Side-chain recognition between a minibinder and a LytTR-type domain

The target was an HTH LytTR-type domain-containing protein from Runella, or possibly one domain of it. Its binding site lay along an exposed β-strand and the neighbouring strands and loops.

Target sequence: MTPMILFTLTTFESGQYVDFEKVVCITGDGNYSFIHLVDGQKLLVSKCLEQLELRLPPSQFLRIHKRYLINLRFVESIFPKQIKLTDGKVYAVARRRWPSVHSYFKQNSRR

Starting minibinder, 78 residues: DEKKDDEKIKELLSKLIRTLKEFLEEGRPARLTVITPKGSPKLDEKMAKAVNAVFKIFLKKGKEQGIKLELRYLIVDQ

Structure prediction before any mutation:
């Protein structure tokens, strides 16, 4: 179980890493993204959602909207074109993405 | 160079200020870490000064409203 490192920080202190297992979701805002951590902290980074998606395991993170990348570990409920995460928020699934997203969850729900 | 640097600073500050206003409107404690890639020493100095200036303003506003904000700024290698 090796955590994937999103960022390496070089400071006067020791290096700092972002453990992808603690990421609930990532929301995009143009050239910037917000990384939402399980402890409620948000990281504002100057990387677009596409750049971050490439650095995350596709078996664990799913793109559901042009602006939303969710961690499958934190999915609580699935509704038509909407997904509720354990943070209590409901995220819209883009219309064009819903068929494949829905199919993914139907396949995995039988396990 | 300086014009491009100023544009980068303005873009970050705009998103930062909007986010901090939303935190105050929500009225809940919030923690935000802003992370930017290492640039030239001149750019990094201007960026840090600008971000920290915005932080001071919003920390004061938060204290006046009883809202705890934990705000950090980090520069990282890419």
């Amino acid at each position: 179980m090796t955590p994937m490192i999103l960022f390496t920080l070089t400071t006067f202190e020791s290096g700092q890493y972002v453990d992808f297992e603690k990421v609930v979701c990532i929301t995009g805002d143009g050239n910037y993204s917000f990384i939402h951590l399980v402890d409620g902290q948000k990281l504002l980074v100057s990387k677009c959602l596409e750049q971050l998606e490439l650095r995350l395991p596709p078996s664990q993170f799913l793109r559901i909207h042009k602006r939303y990348l969710i961690n499958l570990r934190f999915v609580e409920s699935i509704f038509p074109k909407q997904i509720k995460l354990t943070d209590g928020k409901v995220y819209a699934v883009a219309r064009r993405r819903w068929p494949s997203v829905h199919s993914y969850f139907k396949q995995n729900s039988r396990r | 160079d300086e014009k491009k640097d100023d544009e980068k600073i303005k873009e970050l500050l705009s998103k930062l200020i909007r986010t901090l206003k939303e935190f105050l409107e929500e009225g809940r404690p919030a923690r935000l870490t802003v992370i930017t890639p290492k640039g030239s020493p001149k750019l990094d100095e201007k960026m840090a000064k600008a971000v920290n200036a915005v932080f001071k303003i919003f920390l004061k506003k938060g204290k006046e409203q009883g809202i705890k904000l934990e705000l950090r700024y980090l520069i990282v290698d890419q």

The binder's first strand paired with target Lys42 and Leu44 through backbone hydrogen bonds. Its first helix lay against target Asp29, Tyr32 and Phe34, while its second strand reached the loop around target Thr8. All structures and binding effects described here came from computation rather than measurement. Each variant was made from, and compared with, the best binder so far, called the parent sequence.

1. Relative to the parent sequence, Ile75→His/Asp77→Leu made the predicted interaction far weaker. Neither original residue, in the second strand and the following loop, had held a steady target contact, yet the variant could not be placed reliably on the target. The contacts did not explain the loss.

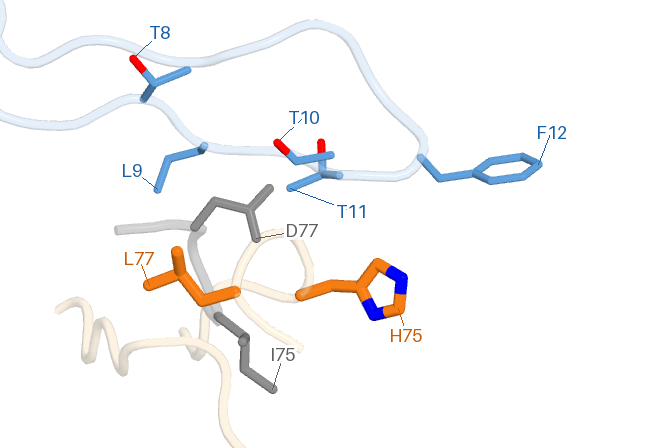
Ile75→His/Asp77→Leu is overlaid on the parent pose near target Thr8 to Phe12, with old side chains gray, new ones orange and target residues blue. Each close-up shows one of several predicted models, with close polar atoms joined by dashes; a bond that most other predictions lack is treated as absent in the text.

2. The computed affinity of the Arg31→Phe/Val34→Ile variant came out far behind. In the first strand, Arg31 had formed a salt bridge with target Asp39, and Val34 had rested against target Leu44. No dependable binding mode remained. A phenyl ring may have suited the polar surroundings of position 31 poorly, but its effect could not be separated from the added bulk at position 34.

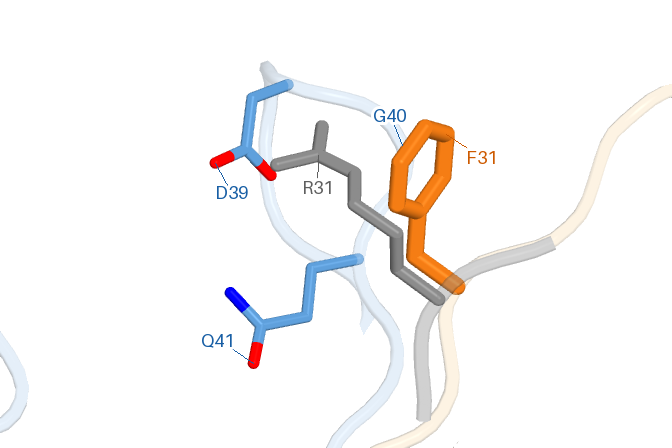
Arg31→Phe is shown beside target Asp39, Gly40 and Gln41.

3. As for Leu32→Arg/Asp77→Gly, the binder was predicted to end up binding far worse. Leu32, in the first strand, had lain against target Lys42, and the variant's placement was uncertain. Arginine may have brought like charges together, while glycine may have loosened a binder loop.

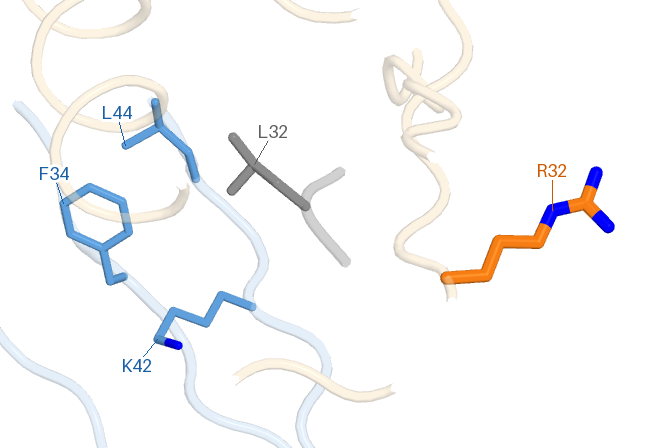
Leu32→Arg is overlaid on the parent pose near target Phe34, Lys42 and Leu44.

4. The Pro37→Val/Glu45→Arg mutant looked like a large improvement in the model. Pro37, in the first strand, had only grazed target Ser46, whereas valine made a backbone hydrogen bond to it and leaned against target Lys47. Binder Ile35 gained a backbone hydrogen bond with target Ser46, and binder Thr36 settled against the same serine, although binder Gln78 lost its bond to target Lys47. Proline lacks an amide hydrogen, so replacing it plausibly let the strand pairing extend. Position 45, in the binder's second helix, made no steady contact in either form, but an indirect contribution remained possible. Both mutations were carried forward.

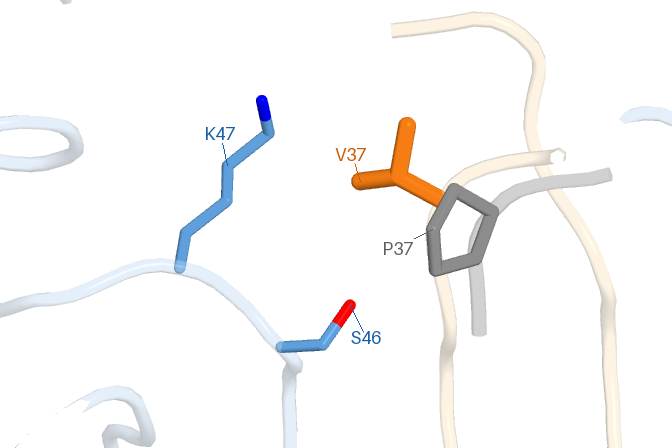
Pro37→Val is shown beside target Ser46 and Lys47.

5. What Lys15→Glu/Leu74→Val did to predicted binding was weaken it greatly. Lys15, in the first helix, had formed a salt bridge with target Asp29. Glutamate touched target Tyr32 and Leu44 but lost that bridge, and the one from binder Arg18 disappeared too, suggesting repulsion between the carboxylates. In the second strand, position 74 traded a faint contact with target Leu9 for packing against target Thr11.

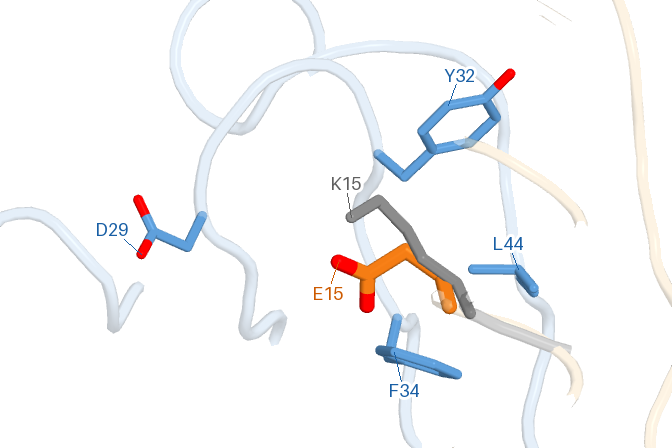
Lys15→Glu is shown among target Asp29, Tyr32, Phe34 and Leu44.

6. Relative to the parent sequence, Arg31→Ser/Leu74→Tyr made the modelled interaction neither stronger nor weaker. Serine hydrogen-bonded to target Gln41 but gave up the salt bridge to target Asp39 and the backbone bond to target Lys42. Tyrosine lay against target Leu9 and hydrogen-bonded to target Gln16. Gains and losses may have cancelled, and the parent was kept.

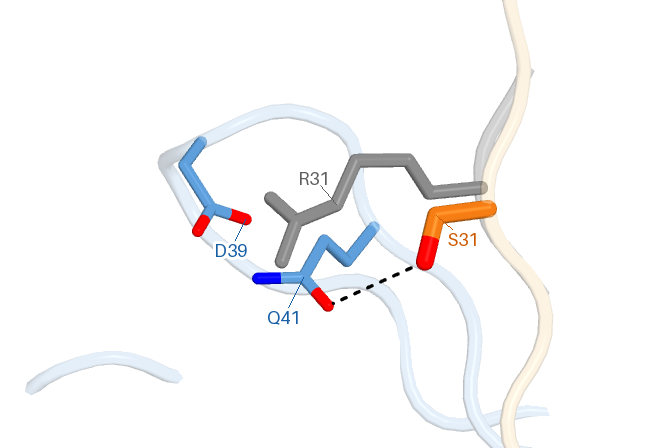
Arg31→Ser is shown beside target Asp39 and Gln41.

7. The predicted affinity of the Thr33→Asp/Ile35→Tyr variant came out behind. Both first-strand positions kept their backbone pairing. Tyrosine still met target Leu43 and Val45, but touched target Phe7 in place of Leu9. This nonpolar patch may have accommodated a carboxylate or a bulky phenol less comfortably than the original side chains.

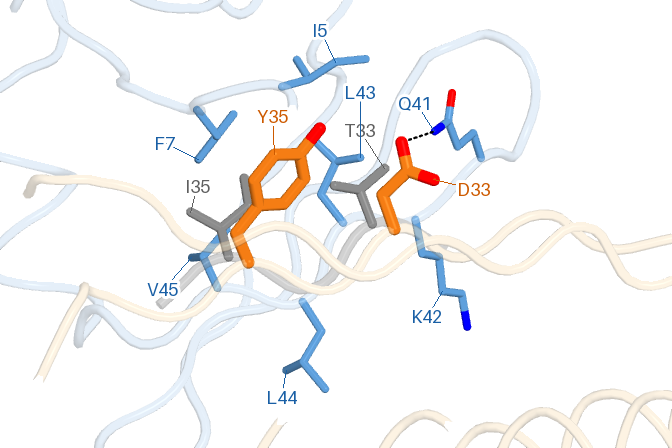
Thr33→Asp/Ile35→Tyr is shown with target Phe7 and Gln41 to Val45.

8. With Arg31→Ser/Val76→Ile, the binder ended up with better predicted binding. Serine again lost the salt bridge and hydrogen-bonded to target Gln41 in place of binder Thr33, but this time kept the backbone bond to target Lys42. In the second strand, Val76 had touched target Leu9, and the larger isoleucine reached target Phe7 as well. Fuller hydrophobic coverage was a plausible cause, although neither mutation was tested alone. Both entered the parent sequence.

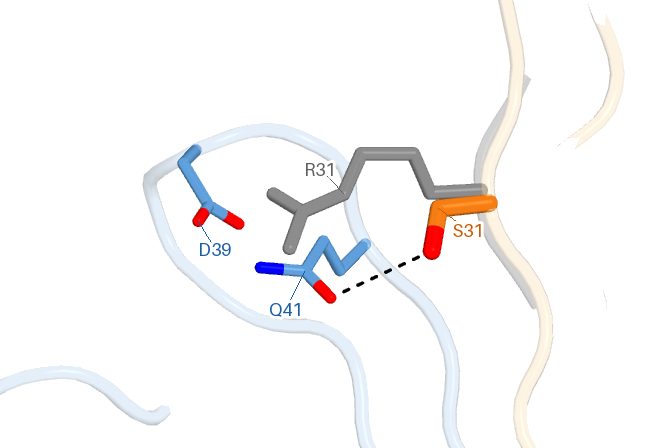
Arg31→Ser is shown with target Asp39 and Gln41.

9. The Val34→Ile/Val37→Pro mutant looked like a long step backward in the model. Isoleucine made fuller contact with target Leu44, but proline forfeited the backbone hydrogen bond to target Ser46 and the contact with target Lys47. Binder Thr36 and Ser31 also lost interactions. This supported the inference that proline interrupted the end of the paired strand.

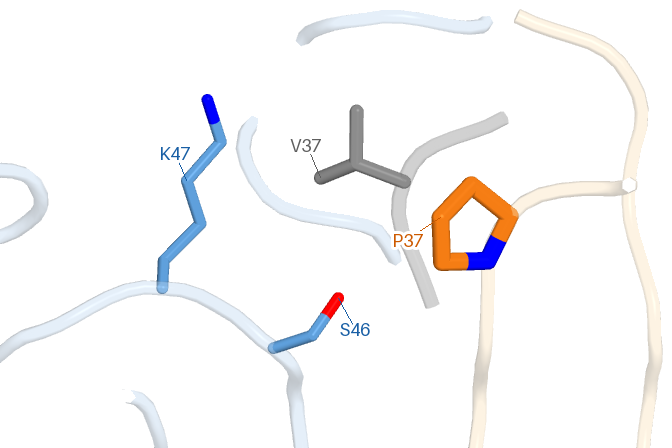
Val37→Pro is shown beside target Ser46 and Lys47.

10. The effect of Leu12→Lys/Leu32→Met on computed binding was to weaken it sharply. Leu12, in the first helix, had nestled against target Tyr32 and Leu44, and binder Leu32 against target Lys42. The variant had no well-defined position on the target. Burying a charge at position 12 was a likely cost, though the more flexible methionine may have contributed.

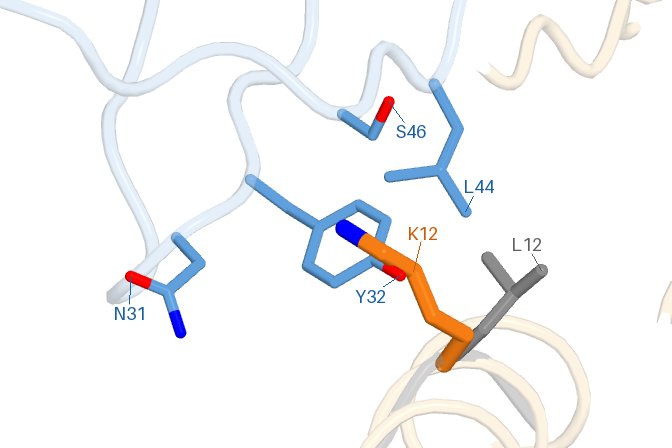
Leu12→Lys is overlaid on the parent pose near target Tyr32 and Leu44.

11. Relative to the parent sequence, Leu16→Arg/Ile35→Val made the predicted interaction far weaker. Binder Ile35 had contacted target Phe7, Leu9 and Val45, while Leu16, in the binder's first helix, had only brushed target Leu44. No reliable complex emerged. Valine may have underfilled the hydrophobic patch, and arginine may have disturbed the packing of the helix.

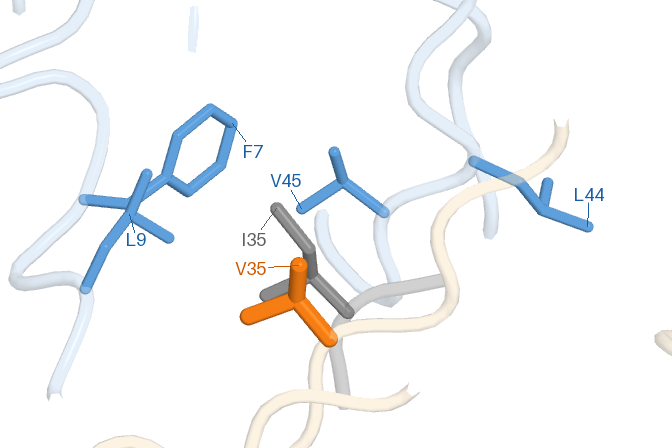
Ile35→Val is overlaid on the parent pose near target Phe7, Leu9 and Val45.

12. The modelled affinity of the Leu32→Gln/Ile35→Val variant came out far behind. Its binding geometry was unresolved. Glutamine put a polar amide where leucine had met target Lys42, and valine again shortened the side chain facing target Phe7 and Leu9. The recurrence cast suspicion on valine, but each time its partner mutation had also removed a leucine.

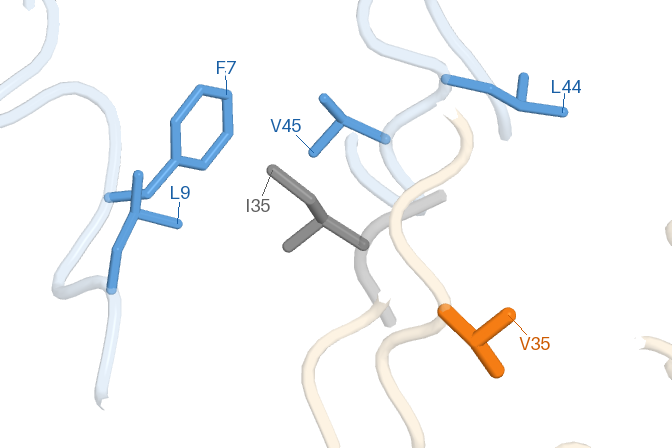
Ile35→Val is superimposed on the parent pose beside target Phe7, Leu9, Leu44 and Val45.

13. As for Leu16→Phe/Leu32→Tyr, the binder was expected to bind far worse. Both rings pressed against target Leu44, and tyrosine retained the contact with target Lys42. However, binder Thr19 parted from target Phe34, and binder Phe23 from target Lys42. The larger side chains may have wedged that part of the first helix away from the target.

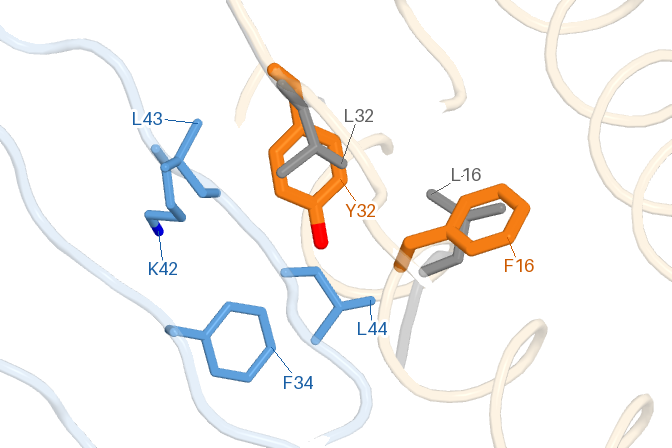
Leu16→Phe/Leu32→Tyr is shown with target Phe34, Lys42, Leu43 and Leu44.

14. The Glu11→Asp/Leu74→Ile mutant looked like an even trade in the prediction. In the first helix, the shorter aspartate lost the hydrogen bond to target Asn31 and most of the contact with target Tyr32. Binder position 74 shifted from target Leu9 to Phe12. Both positions seemed tolerant of conservative change, and the parent was retained.

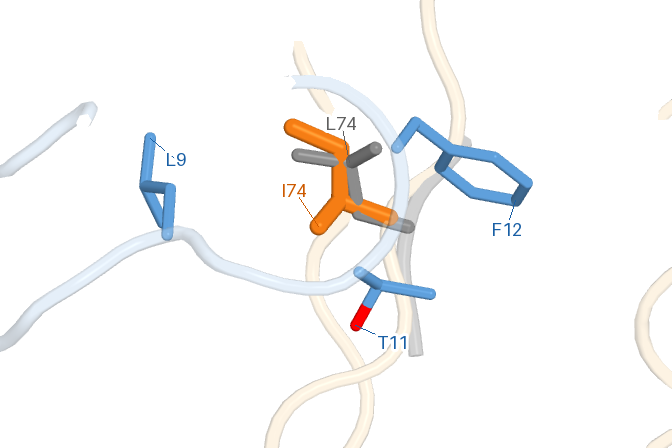
Leu74→Ile is shown beside target Leu9, Thr11 and Phe12.

15. What Ser31→Arg/Val37→Glu did to predicted binding was weaken it. Arginine exchanged the hydrogen bond to target Gln41 for a salt bridge with target Asp39. Glutamate kept valine's contacts and added a salt bridge with target Lys47. The contacts alone did not account for the decline, though exposed ion pairs often fail to repay the cost of shedding water.

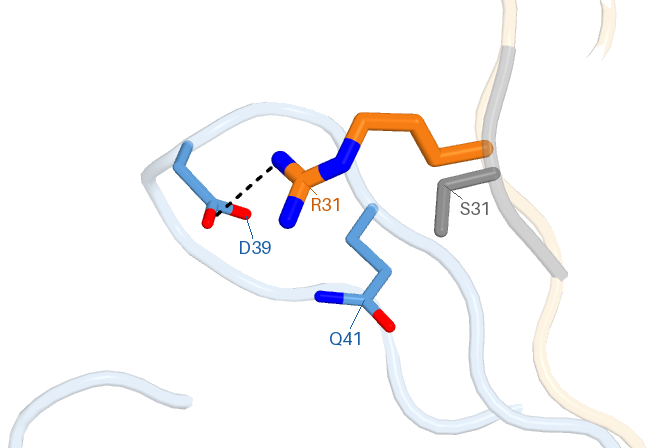
Ser31→Arg is shown beside target Asp39 and Gln41.

16. Relative to the parent sequence, Arg18→Lys/Thr33→Arg made the computed interaction weaker. Lysine kept the charge in the first helix but not the salt bridge to target Asp29, perhaps for want of arginine's reach. Arg33 preserved threonine's backbone pairing and its contact with target Leu43, so the lost bridge was the more visible explanation.

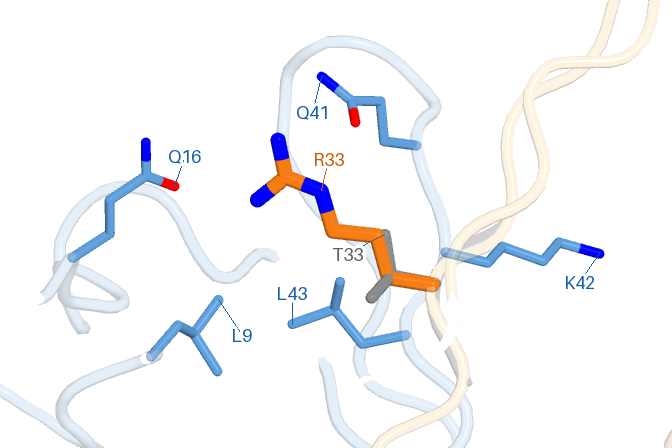
Thr33→Arg is shown with target Leu9, Gln16 and Gln41 to Leu43.

17. The predicted affinity of the Leu32→Asp/Leu74→Gln variant came out far behind. The leucines had lain against target Lys42 and Leu9, respectively, and the variant could not be positioned with any certainty. Although aspartate offered the lysine an opposite charge, position 32 seemed to need nonpolar packing more. Glutamine may have added to the loss.

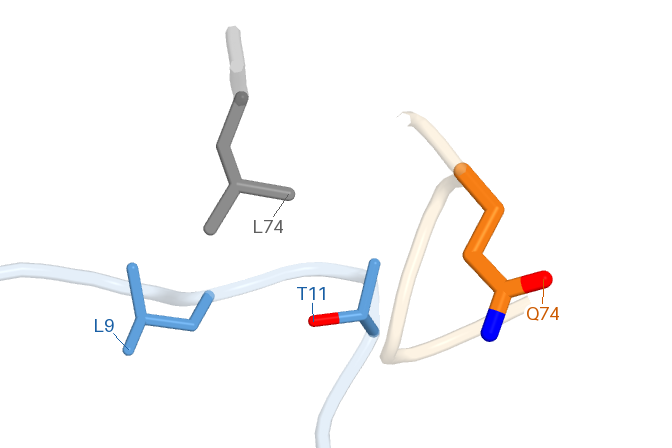
Leu74→Gln is overlaid on the parent pose near target Leu9 and Thr11.

18. With Leu12→Val/Ser31→Arg, the binder ended up with far worse predicted binding. No trustworthy arrangement of the complex was found. Valine is shorter than leucine and less suited to a helix, so it may have failed to cover target Tyr32 and Leu44. Arginine removed the hydroxyl facing target Gln41, but earlier parents had accommodated it, making position 12 the likelier cause.

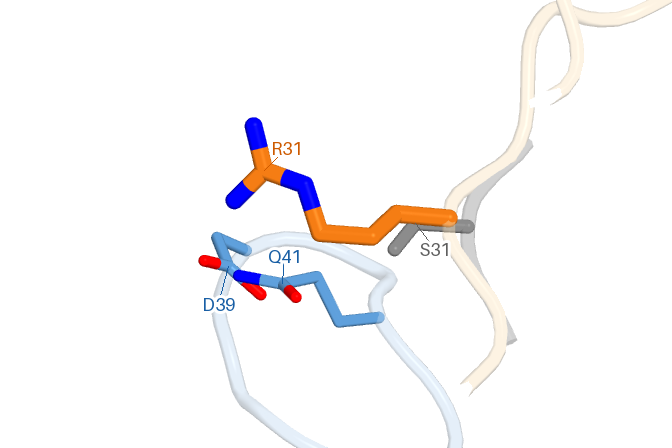
Ser31→Arg is overlaid on the parent pose near target Asp39 and Gln41.

The best design overall was variant 8, which carried Arg31→Ser/Pro37→Val/Glu45→Arg/Val76→Ile. It was predicted to bind far better than the starting design, and its interface was modelled with confidence.

Final sequence: DEKKDDEKIKELLSKLIRTLKEFLEEGRPASLTVITVKGSPKLDRKMAKAVNAVFKIFLKKGKEQGIKLELRYLIIDQ

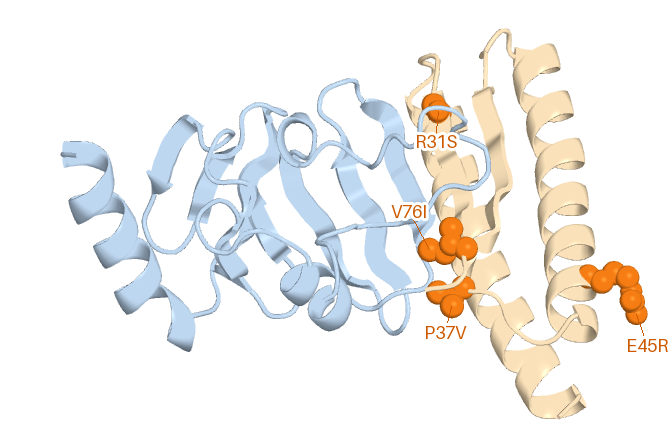
The final complex is shown with the target pale blue, the binder pale orange and the mutated side chains as orange spheres.

Taken together, the predictions favoured an uninterrupted binder strand from position 31 to 37, hydrogen-bonded along target Lys42 to Ser46. Its preferred form had serine at 31 beside target Gln41, leucine at 32, threonine at 33 and valine at 37. Isoleucines at binder positions 35 and 76 covered target Phe7 and Leu9. In the first helix, the models favoured Leu12 against target Tyr32 and Leu44, with binder Lys15 and Arg18 facing target Asp29. Binder positions 11 and 74 appeared more permissive.

Because mutations always came in pairs, these assignments remained inferences. The predictions argued against proline at binder position 37, an acid at 15, charge at 33, smaller side chains at 12 and 35, and polar or aromatic replacements for the leucines at 16 and 32. Continuous backbone pairing and closely fitted aliphatic side chains fared better than extra salt bridges at the ends of the strand.